# Mutating a minibinder against an HNH endonuclease

The target was an HNH endonuclease from Pseudomonadota.

Target sequence: MNTVKIKMTGGRYGDFRNANEIAGYLNSKGNITGRSHPIGYTWHHLNDYDPITNTTTMQLVKIEAHKATYPHAGSVSQFEEYHQVKYETPQAKAKAKDFFTKASKKC

Starting binder sequence: SEEEEVAEELIDSAYDIEYMLELDEISNKEELIEYLRALVNRAREAKPYSPALSSIFSSLQELAEAYGSMSFRSFRAALLRILEESIEVLEQ

Here is the predicted structure of the unmutated complex.
Amino acid sequence: MNTVKIKMTGGRYGDFRNANEIAGYLNSKGNITGRSHPIGYTWHHLNDYDPITNTTTMQLVKIEAHKATYPHAGSVSQFEEYHQVKYETPQAKAKAKDFFTKASKKC
Amino acid sequence: SEEEEVAEELIDSAYDIEYMLELDEISNKEELIEYLRALVNRAREAKPYSPALSSIFSSLQELAEAYGSMSFRSFRAALLRILEESIEVLEQ
Repeated sequence: MNTVKIKMTGGRYGDFRNANEIAGYLNSKGNITGRSHPIGYTWHHLNDYDPITNTTTMQLVKIEAHKATYPHAGSVSQFEEYHQVKYETPQAKAKAKDFFTKASKKC
Repeated sequence: SEEEEVAEELIDSAYDIEYMLELDEISNKEELIEYLRALVNRAREAKPYSPALSSIFSSLQELAEAYGSMSFRSFRAALLRILEESIEVLEQ
């Protein structure tokens, strides 16, 4: 499966780890990591961020194709705008973690 | 524990920065320092730490203070060295 929906973590390594867990990609040691997807590929954030659930769709793409779509303005940018944080920072990761503990209560 | 959460956040951030640098997504000091400053600020919020974490964050703080006198290549290399050492120490 090369397309999965994840809860965003505030950082790409964590997002890739979550995507690899859902897709079932293990490294040579049998572990799911943020780098366990196939060599030559990376996960691409689509532009479908859902701020109610803190979710986005990830699509596994060849690294060359990902660079050709540079810069990516998808759900990373949408997360940043919604939460007023810079992705990949501890502040973004704290927002994502804080969201999980609170946002499970929609009503 | 809070210390374990901060260590995991540091490890994840180290890999994120390495990934961005490998893909040439960060190509100047001014952009890279923002990630370093965010790490240093996070560390100040969650004290006290073990000696290992305290040493890592002190090294990061010292690098942040030296940033203005360094070229991008020197700053990048120094940051990567600290982050790689941090992963090695914390991921046992």

All structures and binding outcomes described here were computed, and none was measured.

## Helix 1, helix 2 and the loop between them

Round 1 made the mutation E34D in the binder's helix 2, and predicted binding was essentially unchanged. The side chain became shorter but kept its charge. Neither version could be placed reliably on the target, so there were no contacts to compare. The starting design remained the reference, the best design so far and the basis for the next round.

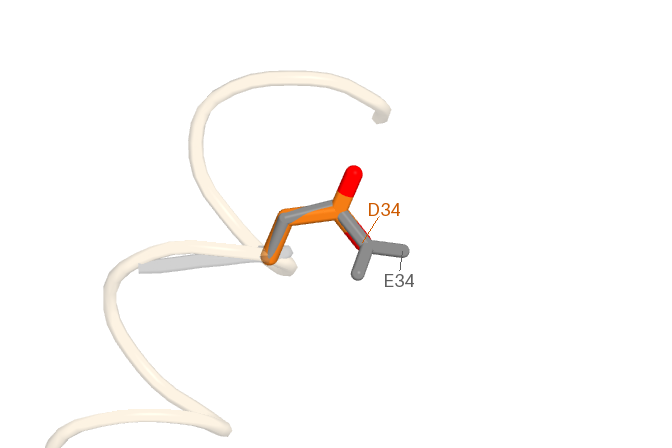
E34D, with the old binder laid onto the new pose, the old side chain gray and the new one orange; target residues, blue in other close-ups, are too distant to appear. These views use one predicted model apiece and draw its polar contacts as dashes; the text goes by what most predictions agree on, which may be fewer bonds.

Round 2 combined E5N, D12F and Y19R in helix 1, for a predicted loss. The mutations removed two negative charges and added a positive one, but without a dependable pose the loss could not be traced to any contact.

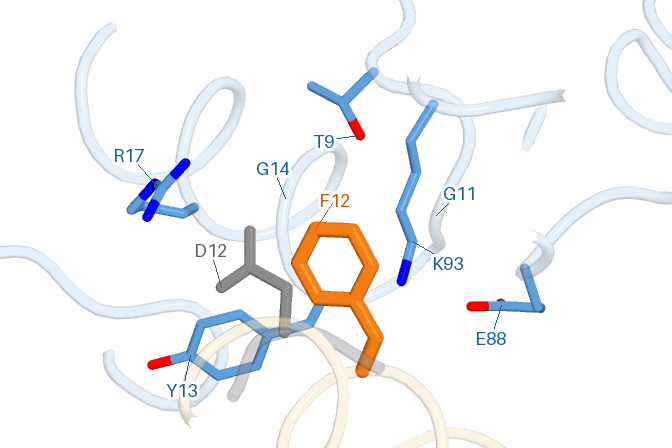
D12F among target residues including G11, Y13, R17, E88 and K93.

In round 3, the loop mutation E25D left predicted binding about the same. Shortening this acid did not settle the binder's position either, and it was not kept.

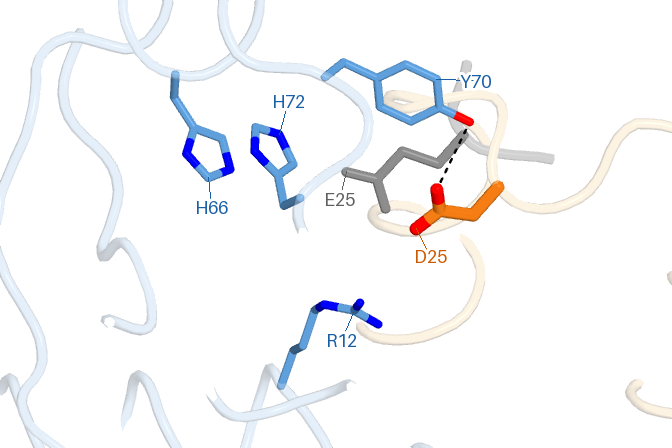
E25D with target R12, H66, Y70 and H72.

Round 4 introduced E18D in helix 1, E25K in the loop and E31K in helix 2, and the design was predicted to bind worse. Two of these reversed a charge, but the placement was still too uncertain to explain the result. The starting design stayed the reference.

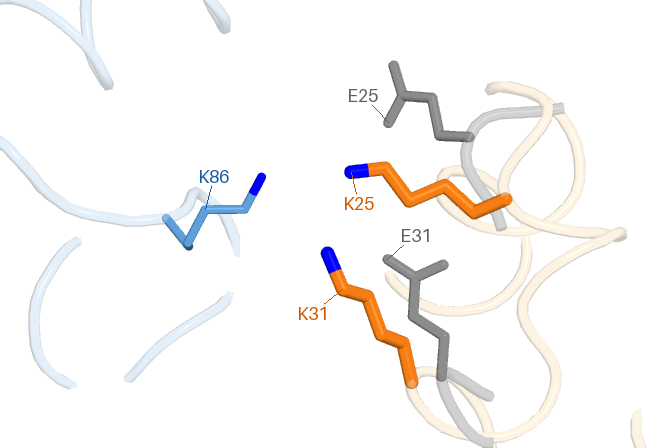
E25K and E31K with target K86, the old binder laid onto the new pose.

## The target's K86 to P90 stretch and the patches at Y13 and H66

Round 5 brought Y35W and R42M in helix 2 together with G68L in helix 3, and gave a predicted gain. The binder now took a defined position. Its W35 lay against target K86, E88 and T89, and its M42 against target P90, while L68 made no lasting contact. Tryptophan offers a broad surface to the carbon portions of polar side chains, and methionine suits a nonpolar proline ring. Either could have helped, though no mutation was tested alone. All three entered the reference.

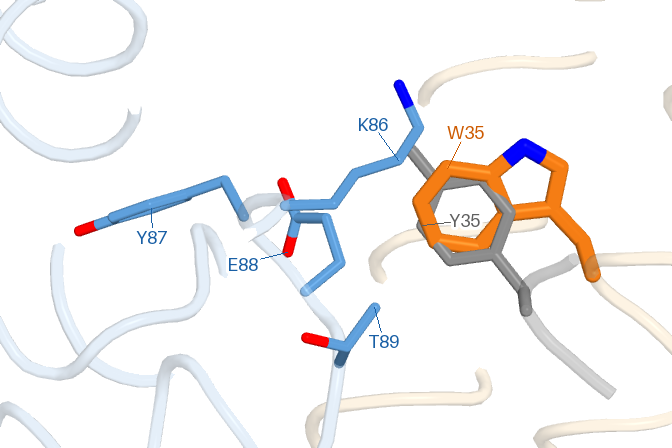
Y35W with target K86, Y87, E88 and T89.

Round 6 tried Y15E in helix 1, and the result was a predicted loss. The binder's Y15 had rested against target Y13, F16 and R35, and with glutamate there the complex no longer had a reliable arrangement. The ring probably helped seat the helix on this partly aromatic patch. The reference kept its tyrosine.

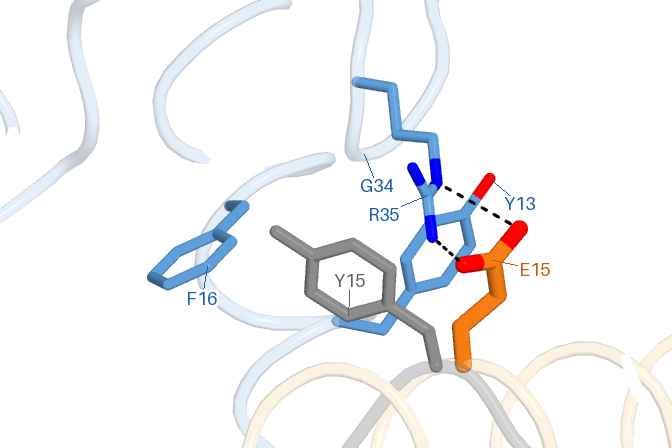
Y15E with target Y13, F16, G34 and R35.

With L23F at the end of helix 1, round 7 produced a large predicted gain. Leucine had contacted only target K67, whereas phenylalanine reached target H66, K67 and Y70, and its backbone formed a hydrogen bond to Y70. The larger, flat side chain apparently covered this surface better. Elsewhere, binder D12 moved its salt bridge from target R17 to K93, and the backbone of binder Q92 gained hydrogen bonds to target N27 and N31. This design became the reference.

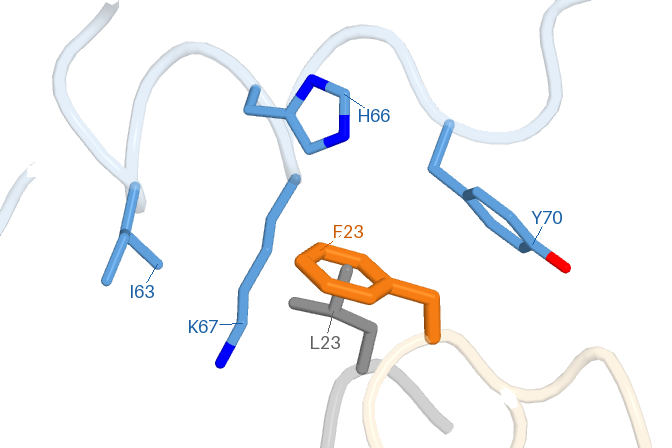
L23F with target I63, H66, K67 and Y70.

Round 8 applied Y15E to the new reference and gave a large predicted loss. Removing the ring from target Y13, F16 and R35 again left the binder's position uncertain, so its F23 evidently could not compensate. The mutation was discarded.

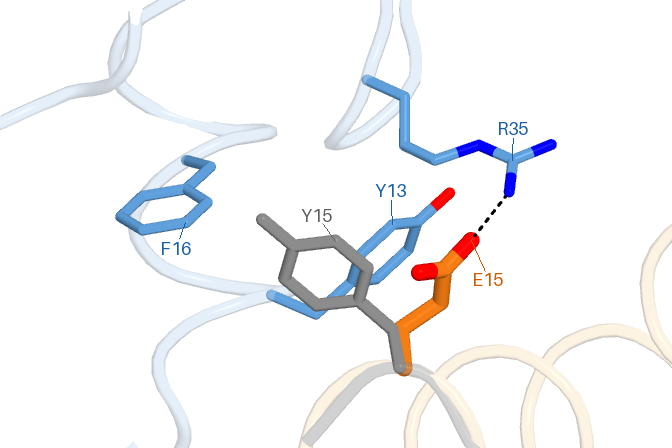
Y15E beside target Y13, F16 and R35.

Round 9 combined F23V, the adjacent loop mutation D24F, and E88K in helix 4. This design was predicted to bind far worse. The small V23 only grazed target I63, H66 and K67, although F24 settled against target H66 and Y70, where aspartate had merely brushed Y70. E88K removed a salt bridge to target R35. The binder also shifted, rearranging the salt bridges of helix 1 and taking its I11 off target Y13. A ring one position along did not make up for these changes, and the reference stood.

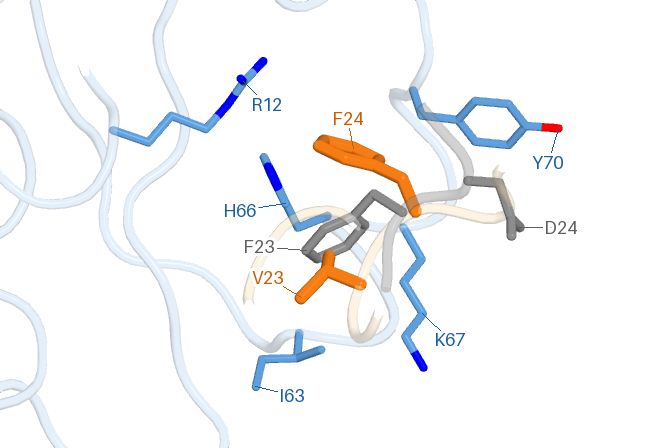
F23V and D24F with target R12, I63, H66, K67 and Y70.

## Helix 4 and the length of helix 1

Round 10 made A78E in helix 4, a predicted gain. Neither alanine nor glutamate held a steady contact with the target, so the contacts did not explain the improvement. The mutation was carried forward in the reference.

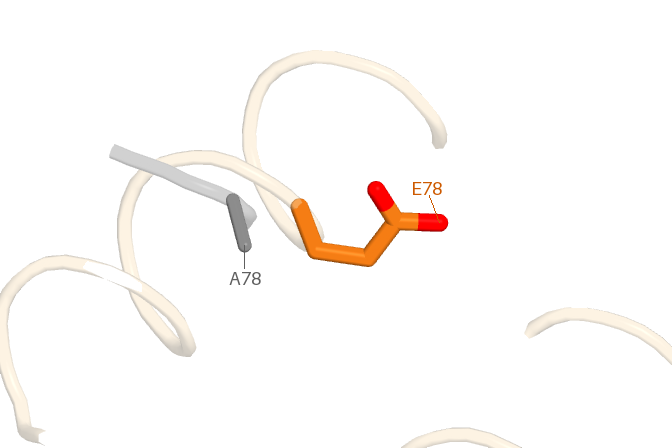
A78E, with no target residue near enough to be drawn.

In round 11, E9D and I11H in helix 1 and P51R in helix 3 led to a large predicted loss. Of the original residues, only I11 had consistently touched the target, at Y13, and the variant could not be placed with confidence. Exchanging that hydrophobic side chain for the more polar histidine was a plausible cause, though this round did not isolate it. None of the three was kept.

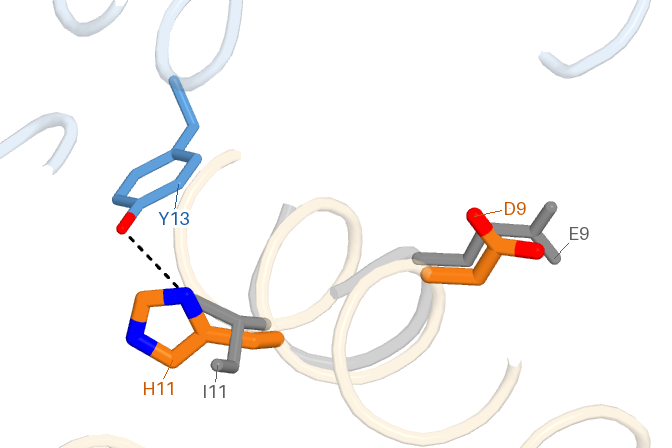
I11H and E9D with target Y13.

Round 12 tested E18L and M20K in helix 1 with L80A in helix 4, and the binder was predicted to bind far worse. Its M20 had lain against target E88. Lysine formed a salt bridge with that residue but also came close to the positive target R12, which may have offset the benefit. L18 only skimmed target R35. Position 80 had no steady contact before or after, so any effect there may have come through the binder's own fold. Contacts from binder D16 to target G11 and from binder Q92 to target N27 and N31 also disappeared. The reference was unchanged.

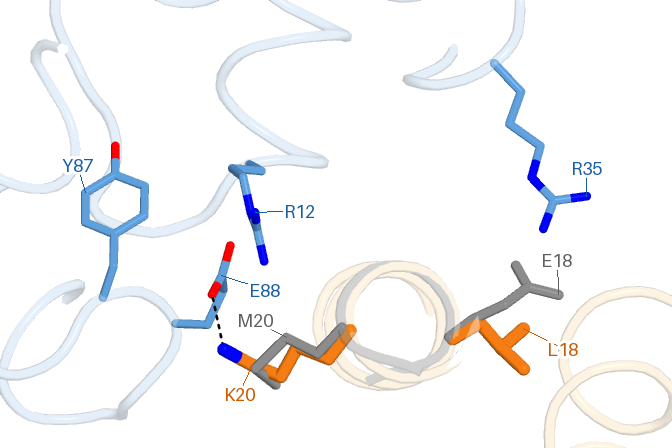
M20K and E18L with target R12, R35, Y87 and E88.

Round 13 joined Y15M to L80E and E88A in helix 4, for a large predicted loss. M15 still met target Y13 and R35 but no longer reached F16. E88A gave up the salt bridge to target R35, while binder I87 and E91 lost their contacts with target R35 and T33, respectively. Both helices thus seemed to have loosened their hold, and the set was dropped.

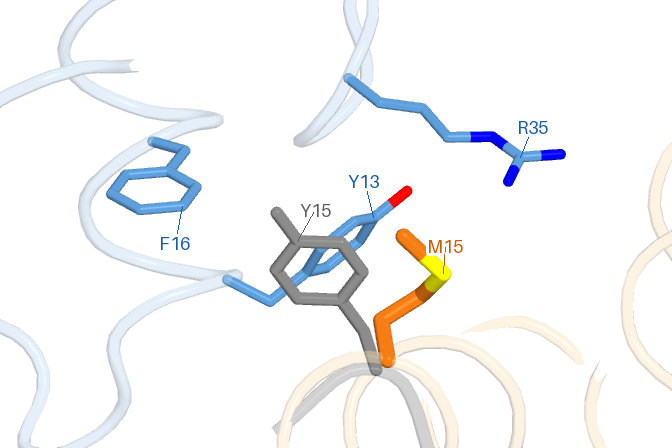
Y15M with target Y13, F16 and R35.

## Around target R12, Y13 and R35

Round 14 made Y15E alone, now on the reference carrying A78E, and it was predicted to bind far worse. Once more, the tyrosine's contacts with target Y13, F16 and R35 gave way to an unresolved pose, and the mutation was rejected.

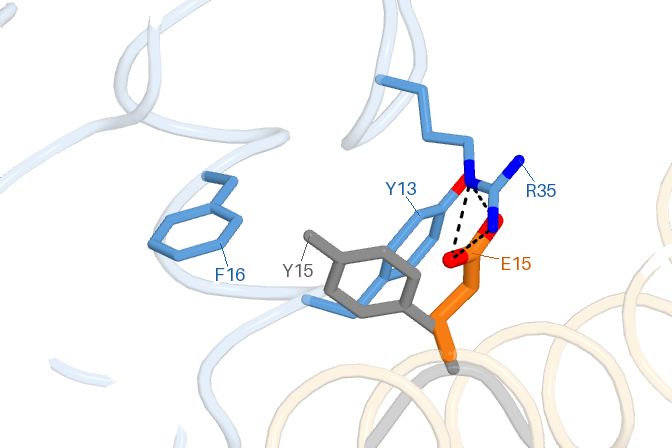
Y15E near target Y13, F16 and R35.

In round 15, Y15R, F23L and E88R together gave a large predicted loss. R15 lay against target Y13 and hydrogen-bonded to it, but lacked the tyrosine's contacts with target F16 and R35. L23 scarcely reached target I63 and K67, and R88 could not keep the salt bridge to target R35. Binder E18 and E22 paired with that arginine instead, but binder I11 left target Y13 and binder Y19 lost its hydrogen bond to target H66. The new polar contacts seemed a poor exchange for what was lost, and the reference was retained.

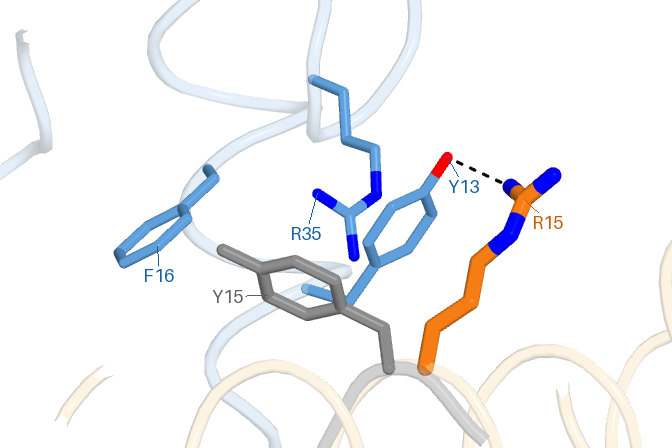
Y15R with target Y13, F16 and R35.

Round 16 combined F23D with E84W in helix 4 and Q92E at the binder's C terminus, and the predicted loss was large. D23 formed a salt bridge with target R12 in place of the ring's packing against target H66 and K67. E84W traded a salt bridge with target R35 for a glancing touch, and Q92E lost the backbone hydrogen bonds to target N27 and N31. Each mutation removed an interaction, so none could be singled out, and none was kept.

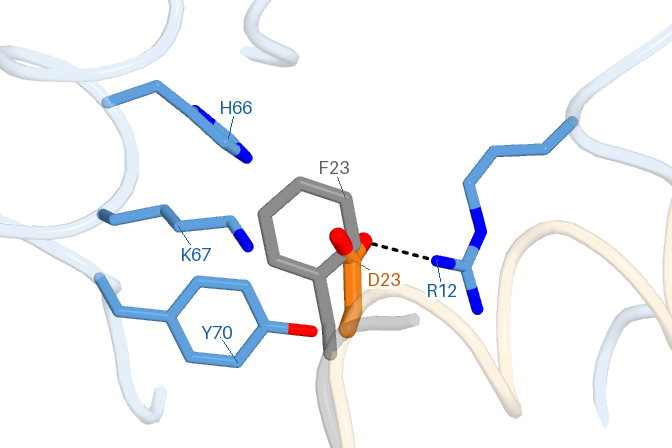
F23D with target R12, H66, K67 and Y70.

Round 17 tested I11H by itself, and the design was predicted to bind far worse. Isoleucine had leaned on target Y13, whereas histidine left the binder without a trustworthy pose. This mutation could therefore have accounted for round 11 on its own, and it suggested that a nonpolar side chain suited the position. I11 stayed in the reference.

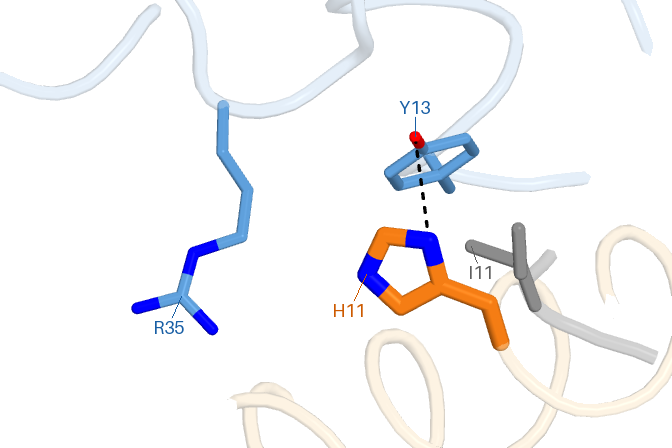
I11H with target Y13 and R35.

Round 18 put Y15E and E18L in helix 1 together with A38M in helix 2, and the design was predicted to bind better. E15 lost the tyrosine's contact with target F16, but lay against target Y13 and R35 and formed a salt bridge with R35. L18 lightly touched the same arginine, and M38 reached target P90, where alanine had made no steady contact. Binder D12 switched from target K93 back to R17, while binder I11 and D16 lost their packing against target Y13 and G11, respectively.

Y15E alone had been a large predicted loss on this same reference, so its effect depended on one or both companions. M38 may have steadied the pose, or removing the nearby E18 charge may have made an acid at position 15 easier to accommodate. All three mutations passed into the reference.

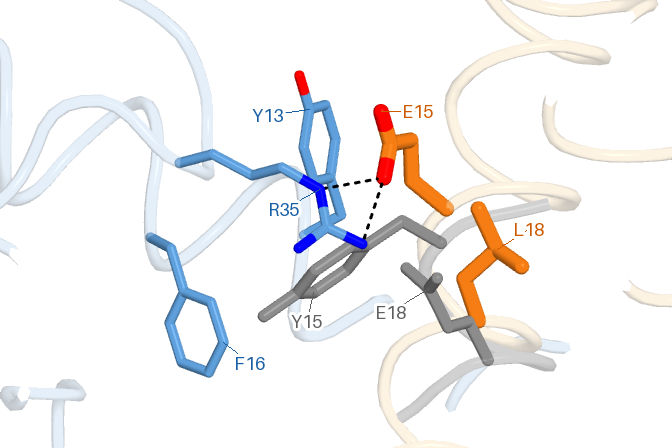
Y15E and E18L with target Y13, F16 and R35.

Round 19 made D16N in helix 1, a large predicted loss. Aspartate had hydrogen-bonded to the backbone of target R12 and Y13 and formed a salt bridge with target K93, despite lying against the like-charged target E88. Asparagine kept only the packing against E88. The binder shifted, its S13 losing a hydrogen bond to target K93 and its M20 leaving target E88. Since the two side chains are nearly the same size, the carboxylate's interactions probably outweighed the repulsion. The mutation was not kept.

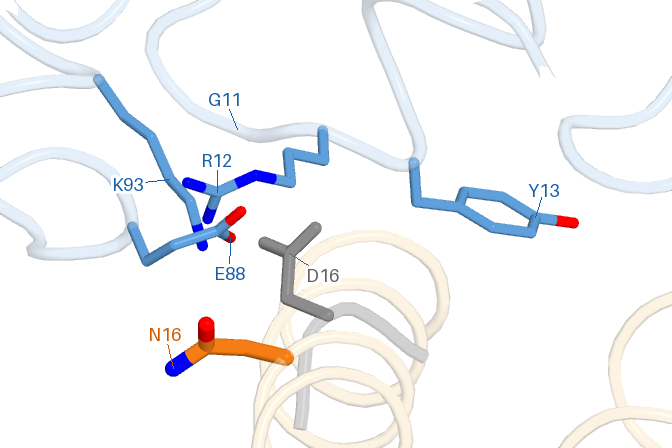
D16N with target G11, R12, Y13, E88 and K93.

## The interface as a whole

The best design was the reference from round 18, carrying Y15E, E18L, L23F, Y35W, A38M, R42M, G68L and A78E. It was predicted to bind far better than the start, with a confidently modelled interface.

Final binder sequence: SEEEEVAEELIDSAEDILYMLEFDEISNKEELIEWLRMLVNMAREAKPYSPALSSIFSSLQELAEAYLSMSFRSFRAELLRILEESIEVLEQ

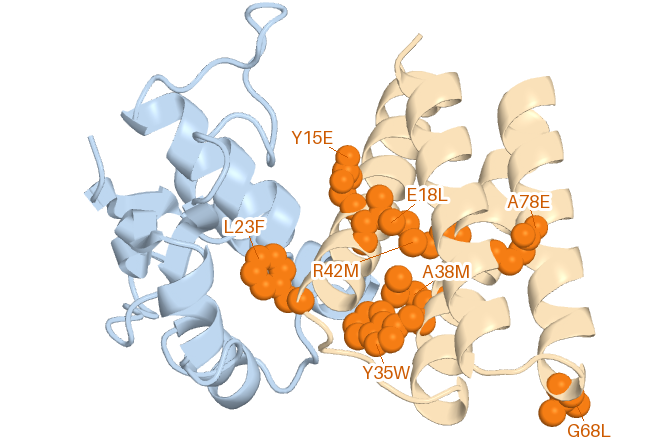
The whole final complex, with the target pale blue, the binder pale orange and the side chains that differ from the start as orange spheres.

The predictions favored an acidic helix 1 facing the target's basic residues. Binder E9, D12 and D16 paired with target K97, R17 and K93, respectively, and binder E15 and E22 both paired with target R35. In the following loop, binder E25 met target R12, while binder S13 added a hydrogen bond to target K93. Position 16, which also held the target's backbone, strongly preferred aspartate to its neutral amide.

Around these charges, the predictions favored large aromatic and nonpolar side chains. Binder F23 covered target T42, I63, H66 and K67, and was the clearest predicted gain from a single mutation. Binder Y19 lay against target R12 and F16 and hydrogen-bonded to target T42 and H66. Binder M20, W35 and M38 covered the target's K86 to P90 stretch, though their separate contributions were not isolated.

The changes to avoid were histidine at binder position 11, asparagine at 16 and a smaller side chain at 23. Designs that removed helix 4's salt bridges to target R35 also fared poorly, although they always carried other mutations. At position 15, the predictions preferred tyrosine to a lone change to glutamate, and favored the acid only when E18L and A38M came with it.